The starting design was a 63-residue minibinder, modelled with its first strand paired to a strand of the target and its helix lying across a neighbouring helical surface. The target was the VWFA domain of Copine family protein 1 from Caenorhabditis elegans.

Starting design: MRRRRRVLIEIPVRYDPETGTYLARVTVYVAEGDTRTRRTREFPLDDVEGLARFINRPLRPAQ

Target: NLIFGIDYTASNKYQGEESFGGRSLHTIHPHVTNPYQQVISILGRTLAPFAGQGRLGVYGFGDAKTGDWSVFNLKGEGGDCRSLDEVLNVYNTVTPTVALSGPTNFAPLIYQAMEICQKSRDYHILVIIADGQVTNERATRRAIVQACQHPLSIIVVGVGD

In silico complex, binder last:
Amino acid sequence: NLIFGIDYTASNKYQGEESFGGRSLHTIHPHVTNPYQQVISILGRTLAPFAGQGRLGVYGFGDAKTGDWSVFNLKGEGGDCRSLDEVLNVYNTVTPTVALSGPTNFAPLIYQAMEICQKSRDYHILVIIADGQVTNERATRRAIVQACQHPLSIIVVGVGD
Amino acid sequence: MRRRRRVLIEIPVRYDPETGTYLARVTVYVAEGDTRTRRTREFPLDDVEGLARFINRPLRPAQ
Repeated sequence: NLIFGIDYTASNKYQGEESFGGRSLHTIHPHVTNPYQQVISILGRTLAPFAGQGRLGVYGFGDAKTGDWSVFNLKGEGGDCRSLDEVLNVYNTVTPTVALSGPTNFAPLIYQAMEICQKSRDYHILVIIADGQVTNERATRRAIVQACQHPLSIIVVGVGD
Repeated sequence: MRRRRRVLIEIPVRYDPETGTYLARVTVYVAEGDTRTRRTREFPLDDVEGLARFINRPLRPAQ
């Protein structure tokens, strides 16, 4: 099973100056594929053997409502996405409404993934997509160590400049 | 399986302005018992099969 975690921190506004034509990394446009869309598409296809049928979680973090202490489900209370196409559609629909904030903290997302593993009693891969190199933060490292006690693997994808 | 196995994968993605494409530098960290391994390889970001061959085996849970 797959869980995508999306970084909605404010630095995304300007981390595309070199790599994304000066656009926000979260720019949604019909003729432009932003780095988050690319990673979701590519890793969703790469990890397809682990996706199962209709078990694709999509969570956001670092926005104005969840800050550095919680996460939100991009589908709200709608549960998991049933396909990679649905993940991309939800991302595209929700992302323009998100107020970017911060600070960056992967720990709440990792704890959410551990809870999902506990409730489902199934193996999950958490794919964190963020605009930088953040696994060296103390809270994140502690959460990664605790995640070893669950059937959970973590992939951290860094996008942007 | 009682033996703890930890897998962390880090994938910084960078843009190559000369080719206009993205490159994924994939590092797989595996810790199991006293064994620690680290493997790193770079792929075009859109190389789905190359990425899969490199990361999916370490990601499989023990049978």

All structures and outcomes here were computed, so statements about binding are predictions rather than measurements.

Along the binder's first strand, I9, I11 and V13 formed backbone hydrogen bonds with target I154, V156 and G158. On the binder's helix, V48 rested against target I42, R45 and T46, N56 hydrogen-bonded to the backbone of target T46, and N56, L59 and R60 gathered around target F50.

Trial 1 changed L to Q at position 51 and N to L at position 56, and ranked far lower than the starting design. Both sites lay in the binder's helix. Position 51 only grazed the target before and after. L56 still met target F50, but its hydrocarbon side chain could not replace the hydrogen bond to target T46. Binder V48, I55 and L59 also lost contacts, suggesting a less well seated helix, though neither mutation could be blamed alone.

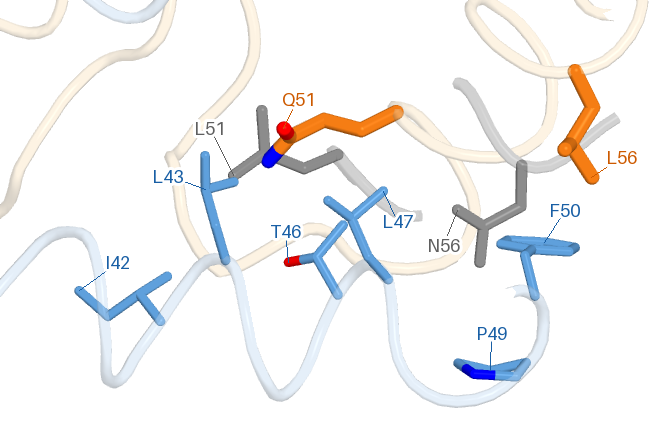
N to L at position 56 and L to Q at position 51 beside target T46 and F50, with old side chains gray, new ones orange and target residues blue. In every panel, a dashed line is a polar contact in that particular model; the discussion ignores those that don't recur across predictions.

Trial 2, V to T at position 48 with I to M at position 55, was predicted to be damaging. Threonine has valine's shape but trades a methyl for a hydroxyl, and T48 made only faint contact with target I42, R45 and T46. The flexible M55 likewise lost isoleucine's close fit against target T46. Binder N56 lost its hydrogen bond and R60 its contact with target F50. Compact, nonpolar side chains may suit this face of the helix better.

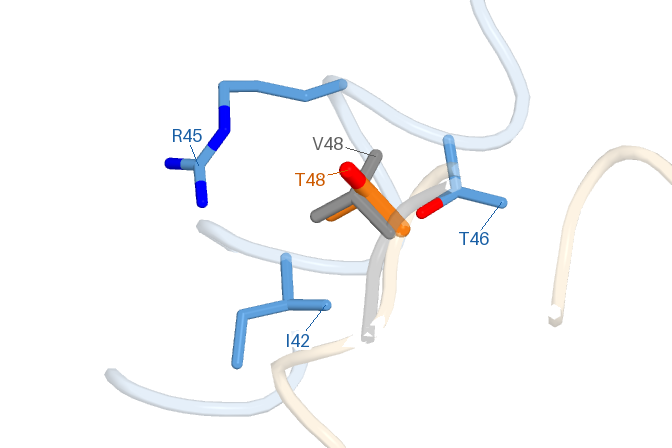
V to T at position 48, with target I42, R45 and T46.

Trial 3 changed D to A at position 46 and was predicted to be tolerated, with essentially no change in rank. This binder loop residue only brushed target I42 in either form, so its negative charge appeared to contribute little. The starting design was retained.

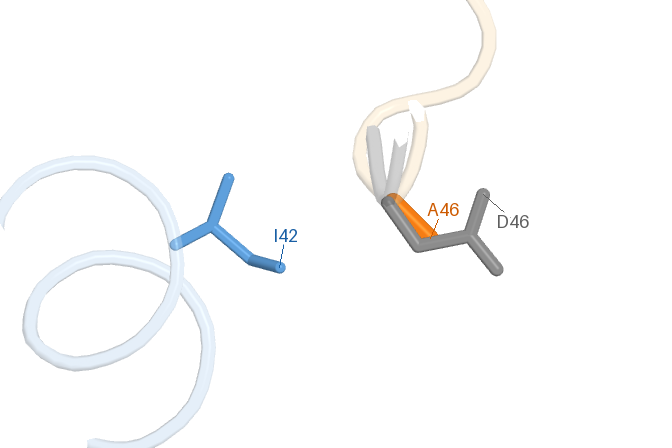
D to A at position 46, near target I42.

In trial 4, R to H at position 6 was predicted to be advantageous. Near the start of the binder's first strand, arginine had simply leaned against target C148. Histidine kept that contact and added a hydrogen bond to the backbone of the same residue. Its shorter, more rigid side chain plausibly held a polar ring nitrogen at a suitable distance. This became the best design so far.

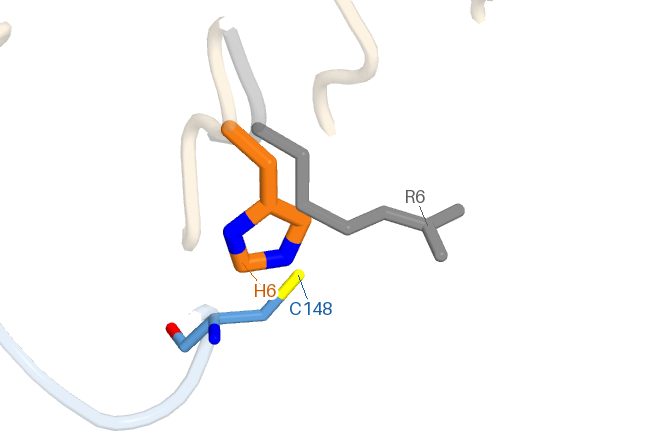
R to H at position 6, beside target C148.

Trial 5 combined N to E at position 56 with R to I at position 60 and ranked far below the best design so far. Both new helix side chains still touched target F50, but the hydrogen bond to the target T46 backbone disappeared. A charged glutamate cannot donate to a backbone carbonyl as asparagine can. Binder I55 traded target T46 for F50, and V48 lost target I42 and R45, as though the pair had shifted the helix.

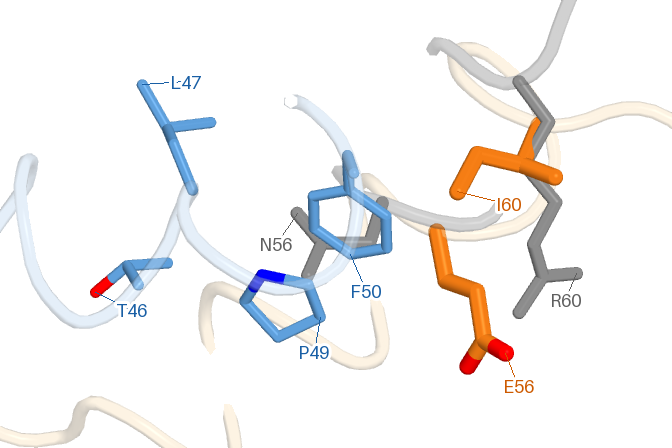
N to E at position 56 and R to I at position 60, with target T46, L47, P49 and F50.

Trial 6 changed I to V at position 9 and I to L at position 11, and ranked lower. The binder strand kept its backbone hydrogen bonds at both positions, and V9 still reached target I155. L11, however, retained target V157 while losing I155, and binder I55 came away from target T46 and L47. Leucine branches farther from the backbone than isoleucine, which may have spoiled the fit, although this trial did not separate the mutations.

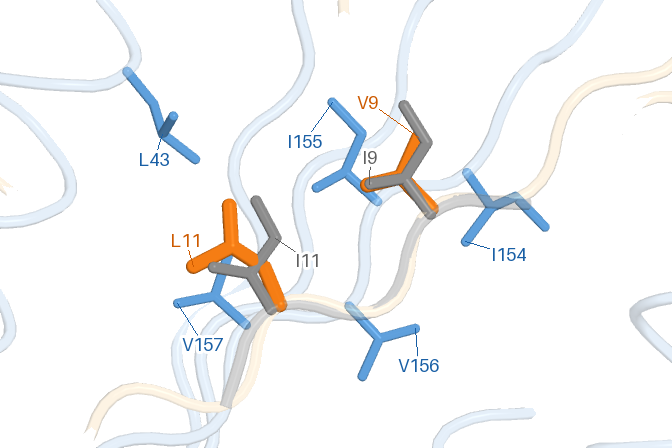
I to L at position 11 and I to V at position 9, against target I154 through V157.

Trial 7, V to W at position 48 with N to F at position 56, was predicted to be severely damaging. Despite its size, W48 made only marginal contact with target I42 and T46, where valine had fitted closely. F56 touched target F50 but offered no hydrogen bond to T46, and binder I55 lost target L47. The aromatic rings may have been too bulky for the helices to settle together.

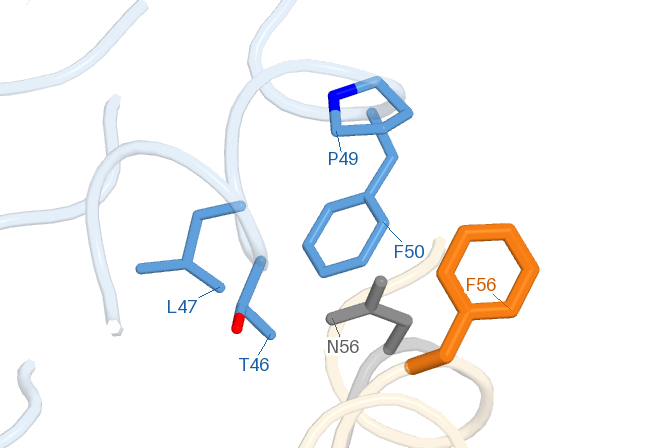
N to F at position 56, with target T46, L47, P49 and F50.

Trial 8 repeated D to A at position 46, now alongside H6, and the rank was again about the same. The loop position remained at the fringe of target I42. Binder I55 lost its contact with target L47 at no evident cost, and the mutation was not kept.

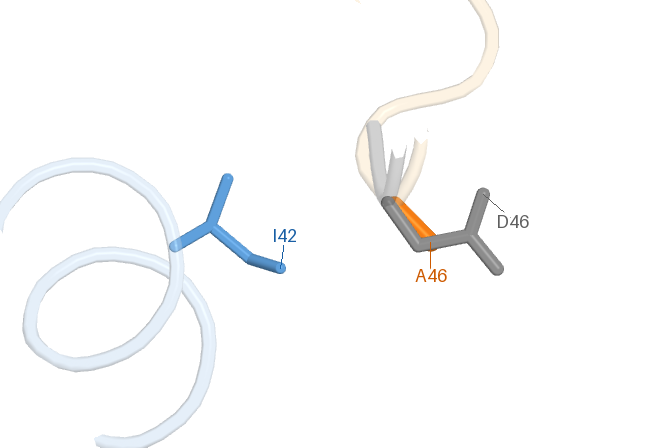
D to A at position 46, with target I42.

In trial 9, N to G at position 56 ranked lower. Removing the side chain eliminated the hydrogen bond to target T46 and most of the contact with F50. Binder V48 and I55 also lost contacts, and even the distant H6 lost its hydrogen bond. This single mutation showed that asparagine contributed something, but glycine also tends to destabilize helices, so the cost could have come from bonding, packing or flexibility.

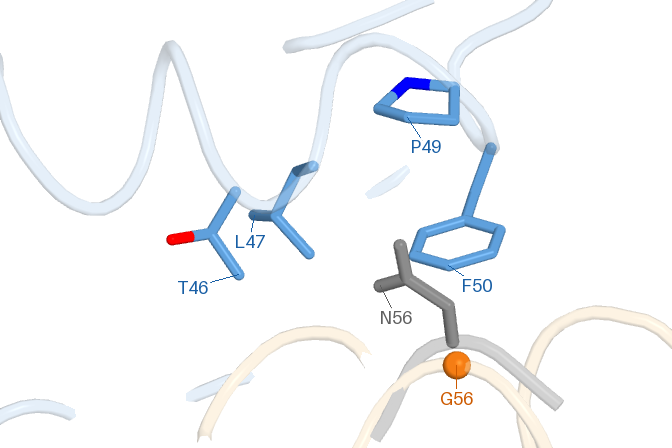
N to G at position 56, near target T46 and F50.

Trial 10 changed T to R at position 35 and P to A at position 61, and ranked higher. Position 35, in the binder's third strand, had no lasting contact with the target in either form. At the end of the helix, A61 gave up proline's contact with target Y123. Binder Q63 now met that tyrosine and R4 reached target P151, while I55 lost target L47. Removing the rigid proline may have let the tail rearrange, but the contacts did not reveal which mutation helped. Both were carried forward with H6 in the best design so far.

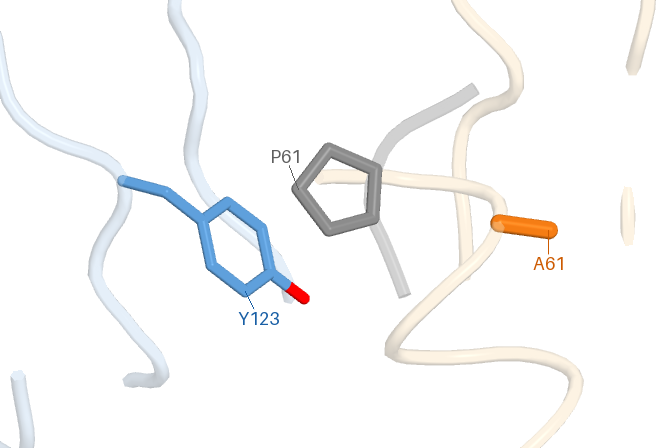
P to A at position 61, beside target Y123.

Trial 11, I to N at position 11, ranked far lower. The variant could not be placed reliably on the target, so its contacts were unknown. Isoleucine had nestled against target I155 and V157 while its backbone paired with V156 and G158. Asparagine is polar and less inclined to form strands, so it probably suited neither the nonpolar surface nor the pairing.

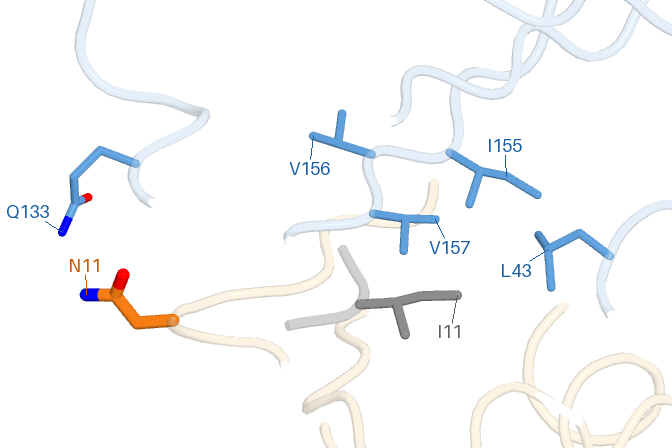
I to N at position 11, with the variant overlaid on the earlier design's pose near target I155, V156 and V157.

Trial 12 changed Y to M at position 15 and was predicted to be tolerated, leaving the best design so far in place. At the far end of the binder's first strand, methionine lay against target S19 as tyrosine had. That loop contact apparently needed neither an aromatic ring nor a hydroxyl.

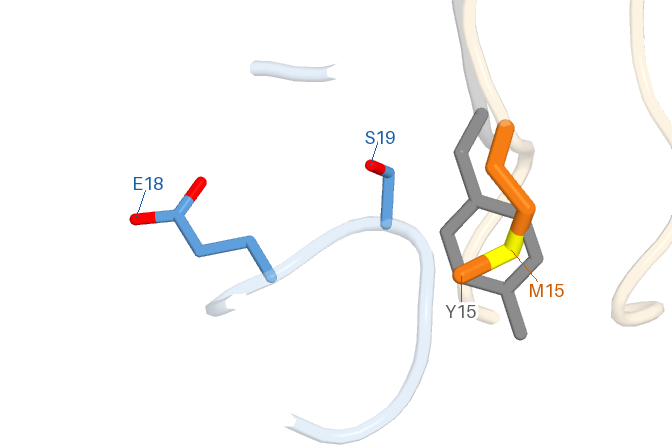
Y to M at position 15, with target E18 and S19.

In trial 13, I to V at position 9 left the rank about level. Valine, also branched near the backbone and well suited to strands, preserved the hydrogen bonds with target I154 and V156 and the contact with I155. Binder Q63 additionally touched target F50. The mutation was not kept, but it pointed to L11 as the likelier problem in trial 6, with the caveat that the surrounding design had since changed.

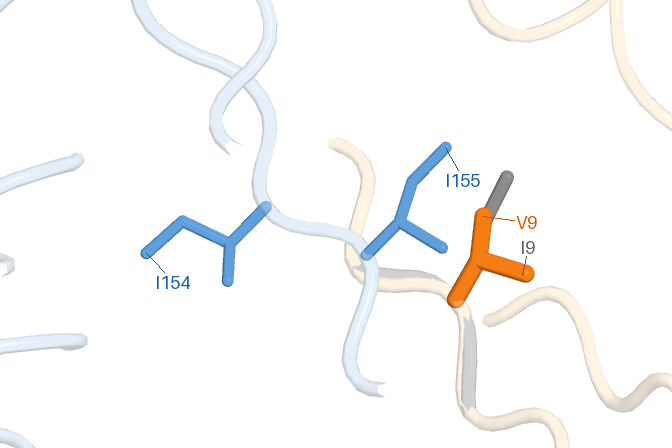
I to V at position 9, with target I154 and I155.

Trial 14, E to R at position 10, was predicted to be neutral and was not adopted. This binder strand glutamate had hydrogen-bonded to target T135 in the starting design, but by now it only skimmed T135 and V156. Arginine skimmed V156 alone. The indifference to charge reversal suggested that the side chain had little role at the interface.

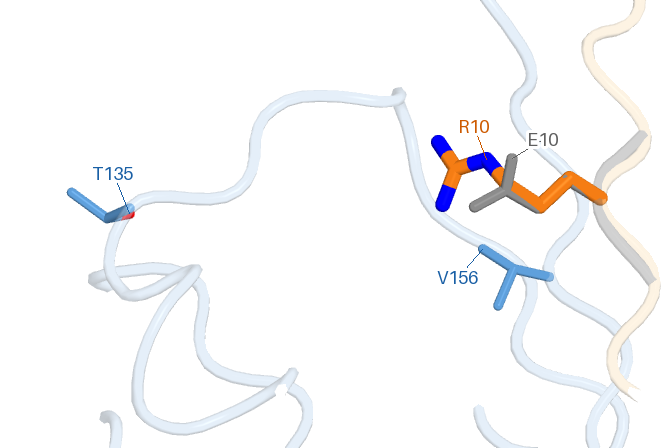
E to R at position 10, near target T135 and V156.

Trial 15 changed I to R at position 9 and E to L at position 10, and was predicted to be strongly damaging. No dependable bound arrangement emerged. Since position 10 had made little contact and had accepted arginine, the likelier cause was a long, charged side chain at position 9, where isoleucine had met the nonpolar target I155. Neither mutation was tested alone, so this remained an inference.

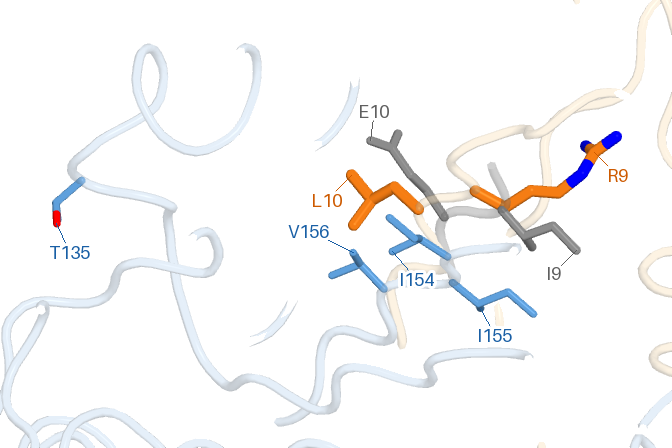
I to R at position 9 and E to L at position 10, with target T135, I154, I155 and V156.

In trial 16, A to R at position 52 ranked about the same. From the binder's helix, alanine had scarcely reached target T46, whereas arginine lay against it and hydrogen-bonded to the backbone of target R45 and T46. Binder R4 meanwhile lost target P151. That loss, or the cost of ordering a long side chain, may have offset the new bonds, and the mutation was not kept.

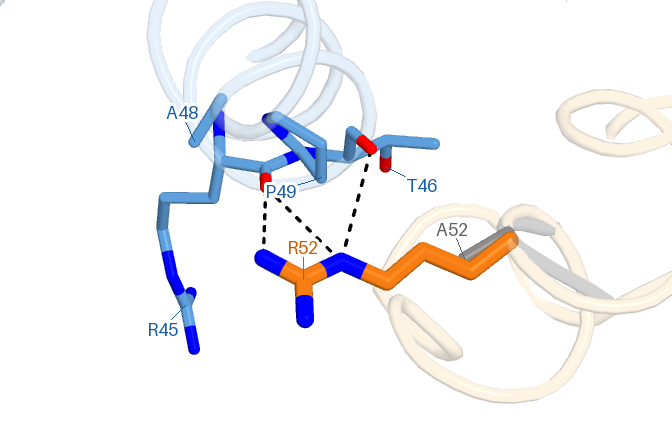
A to R at position 52, with target R45, T46, A48 and P49.

Trial 17 paired Y to T at position 22 with N to L at position 56 and was predicted to be tolerated, with no gain in rank. In the binder's second strand, T22 lost tyrosine's hydrogen bond to the target S19 backbone and its contact with target Q38. L56 gave up the bond to target T46 but fitted against both L47 and F50, and binder L45 gained contact with target I42. Nonpolar packing may have compensated. The N56 hydrogen bond was thus dispensable in this setting, and the drop in trial 1 may have owed more to Q51 or to the earlier background.

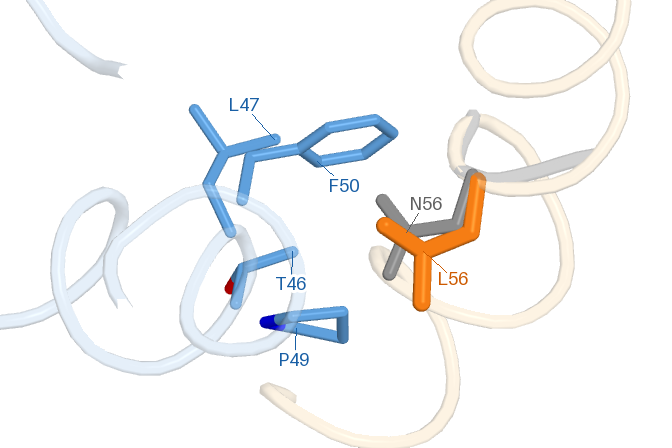
N to L at position 56, with target T46, L47, P49 and F50.

The best design overall came from trial 10, carrying R to H at position 6, T to R at position 35 and P to A at position 61. It ranked far higher than the start, and its interface was predicted with confidence.

Final design: MRRRRHVLIEIPVRYDPETGTYLARVTVYVAEGDRRTRRTREFPLDDVEGLARFINRPLRAAQ

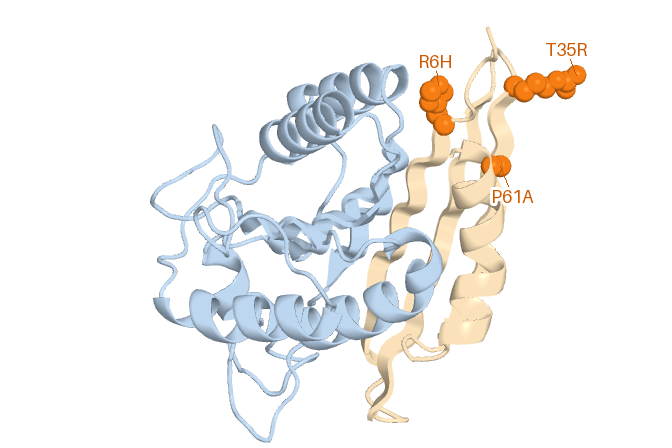
The final complex, with the target pale blue, the binder pale orange and side chains that differ from the start as orange spheres.

For this target, the predictions favor a binder strand paired along target I154 to G158, with branched, nonpolar side chains facing target I155 and V157. Binder position 9 accepted isoleucine or valine, position 11 did best with isoleucine, and histidine at position 6 added a hydrogen bond to the target C148 backbone. On the binder's helix, they favor compact, nonpolar V48 and I55 against the target surface around I42 and T46, with L59 and R60 retained beside target F50. Position 56 appeared to need a medium-sized side chain, either asparagine bonding to target T46 or, in one setting, leucine against target L47 and F50. R35 and A61 were favored as a pair, while binder positions 10, 15, 46 and 52 each accepted a substitution without benefit. The predictions argue against polar or charged side chains at binder positions 9 and 11 and glycine at position 56. Less certainly, since these came in pairs, they also argue against glutamine at 51, glutamate at 56, and bulky aromatics at 48 and 56.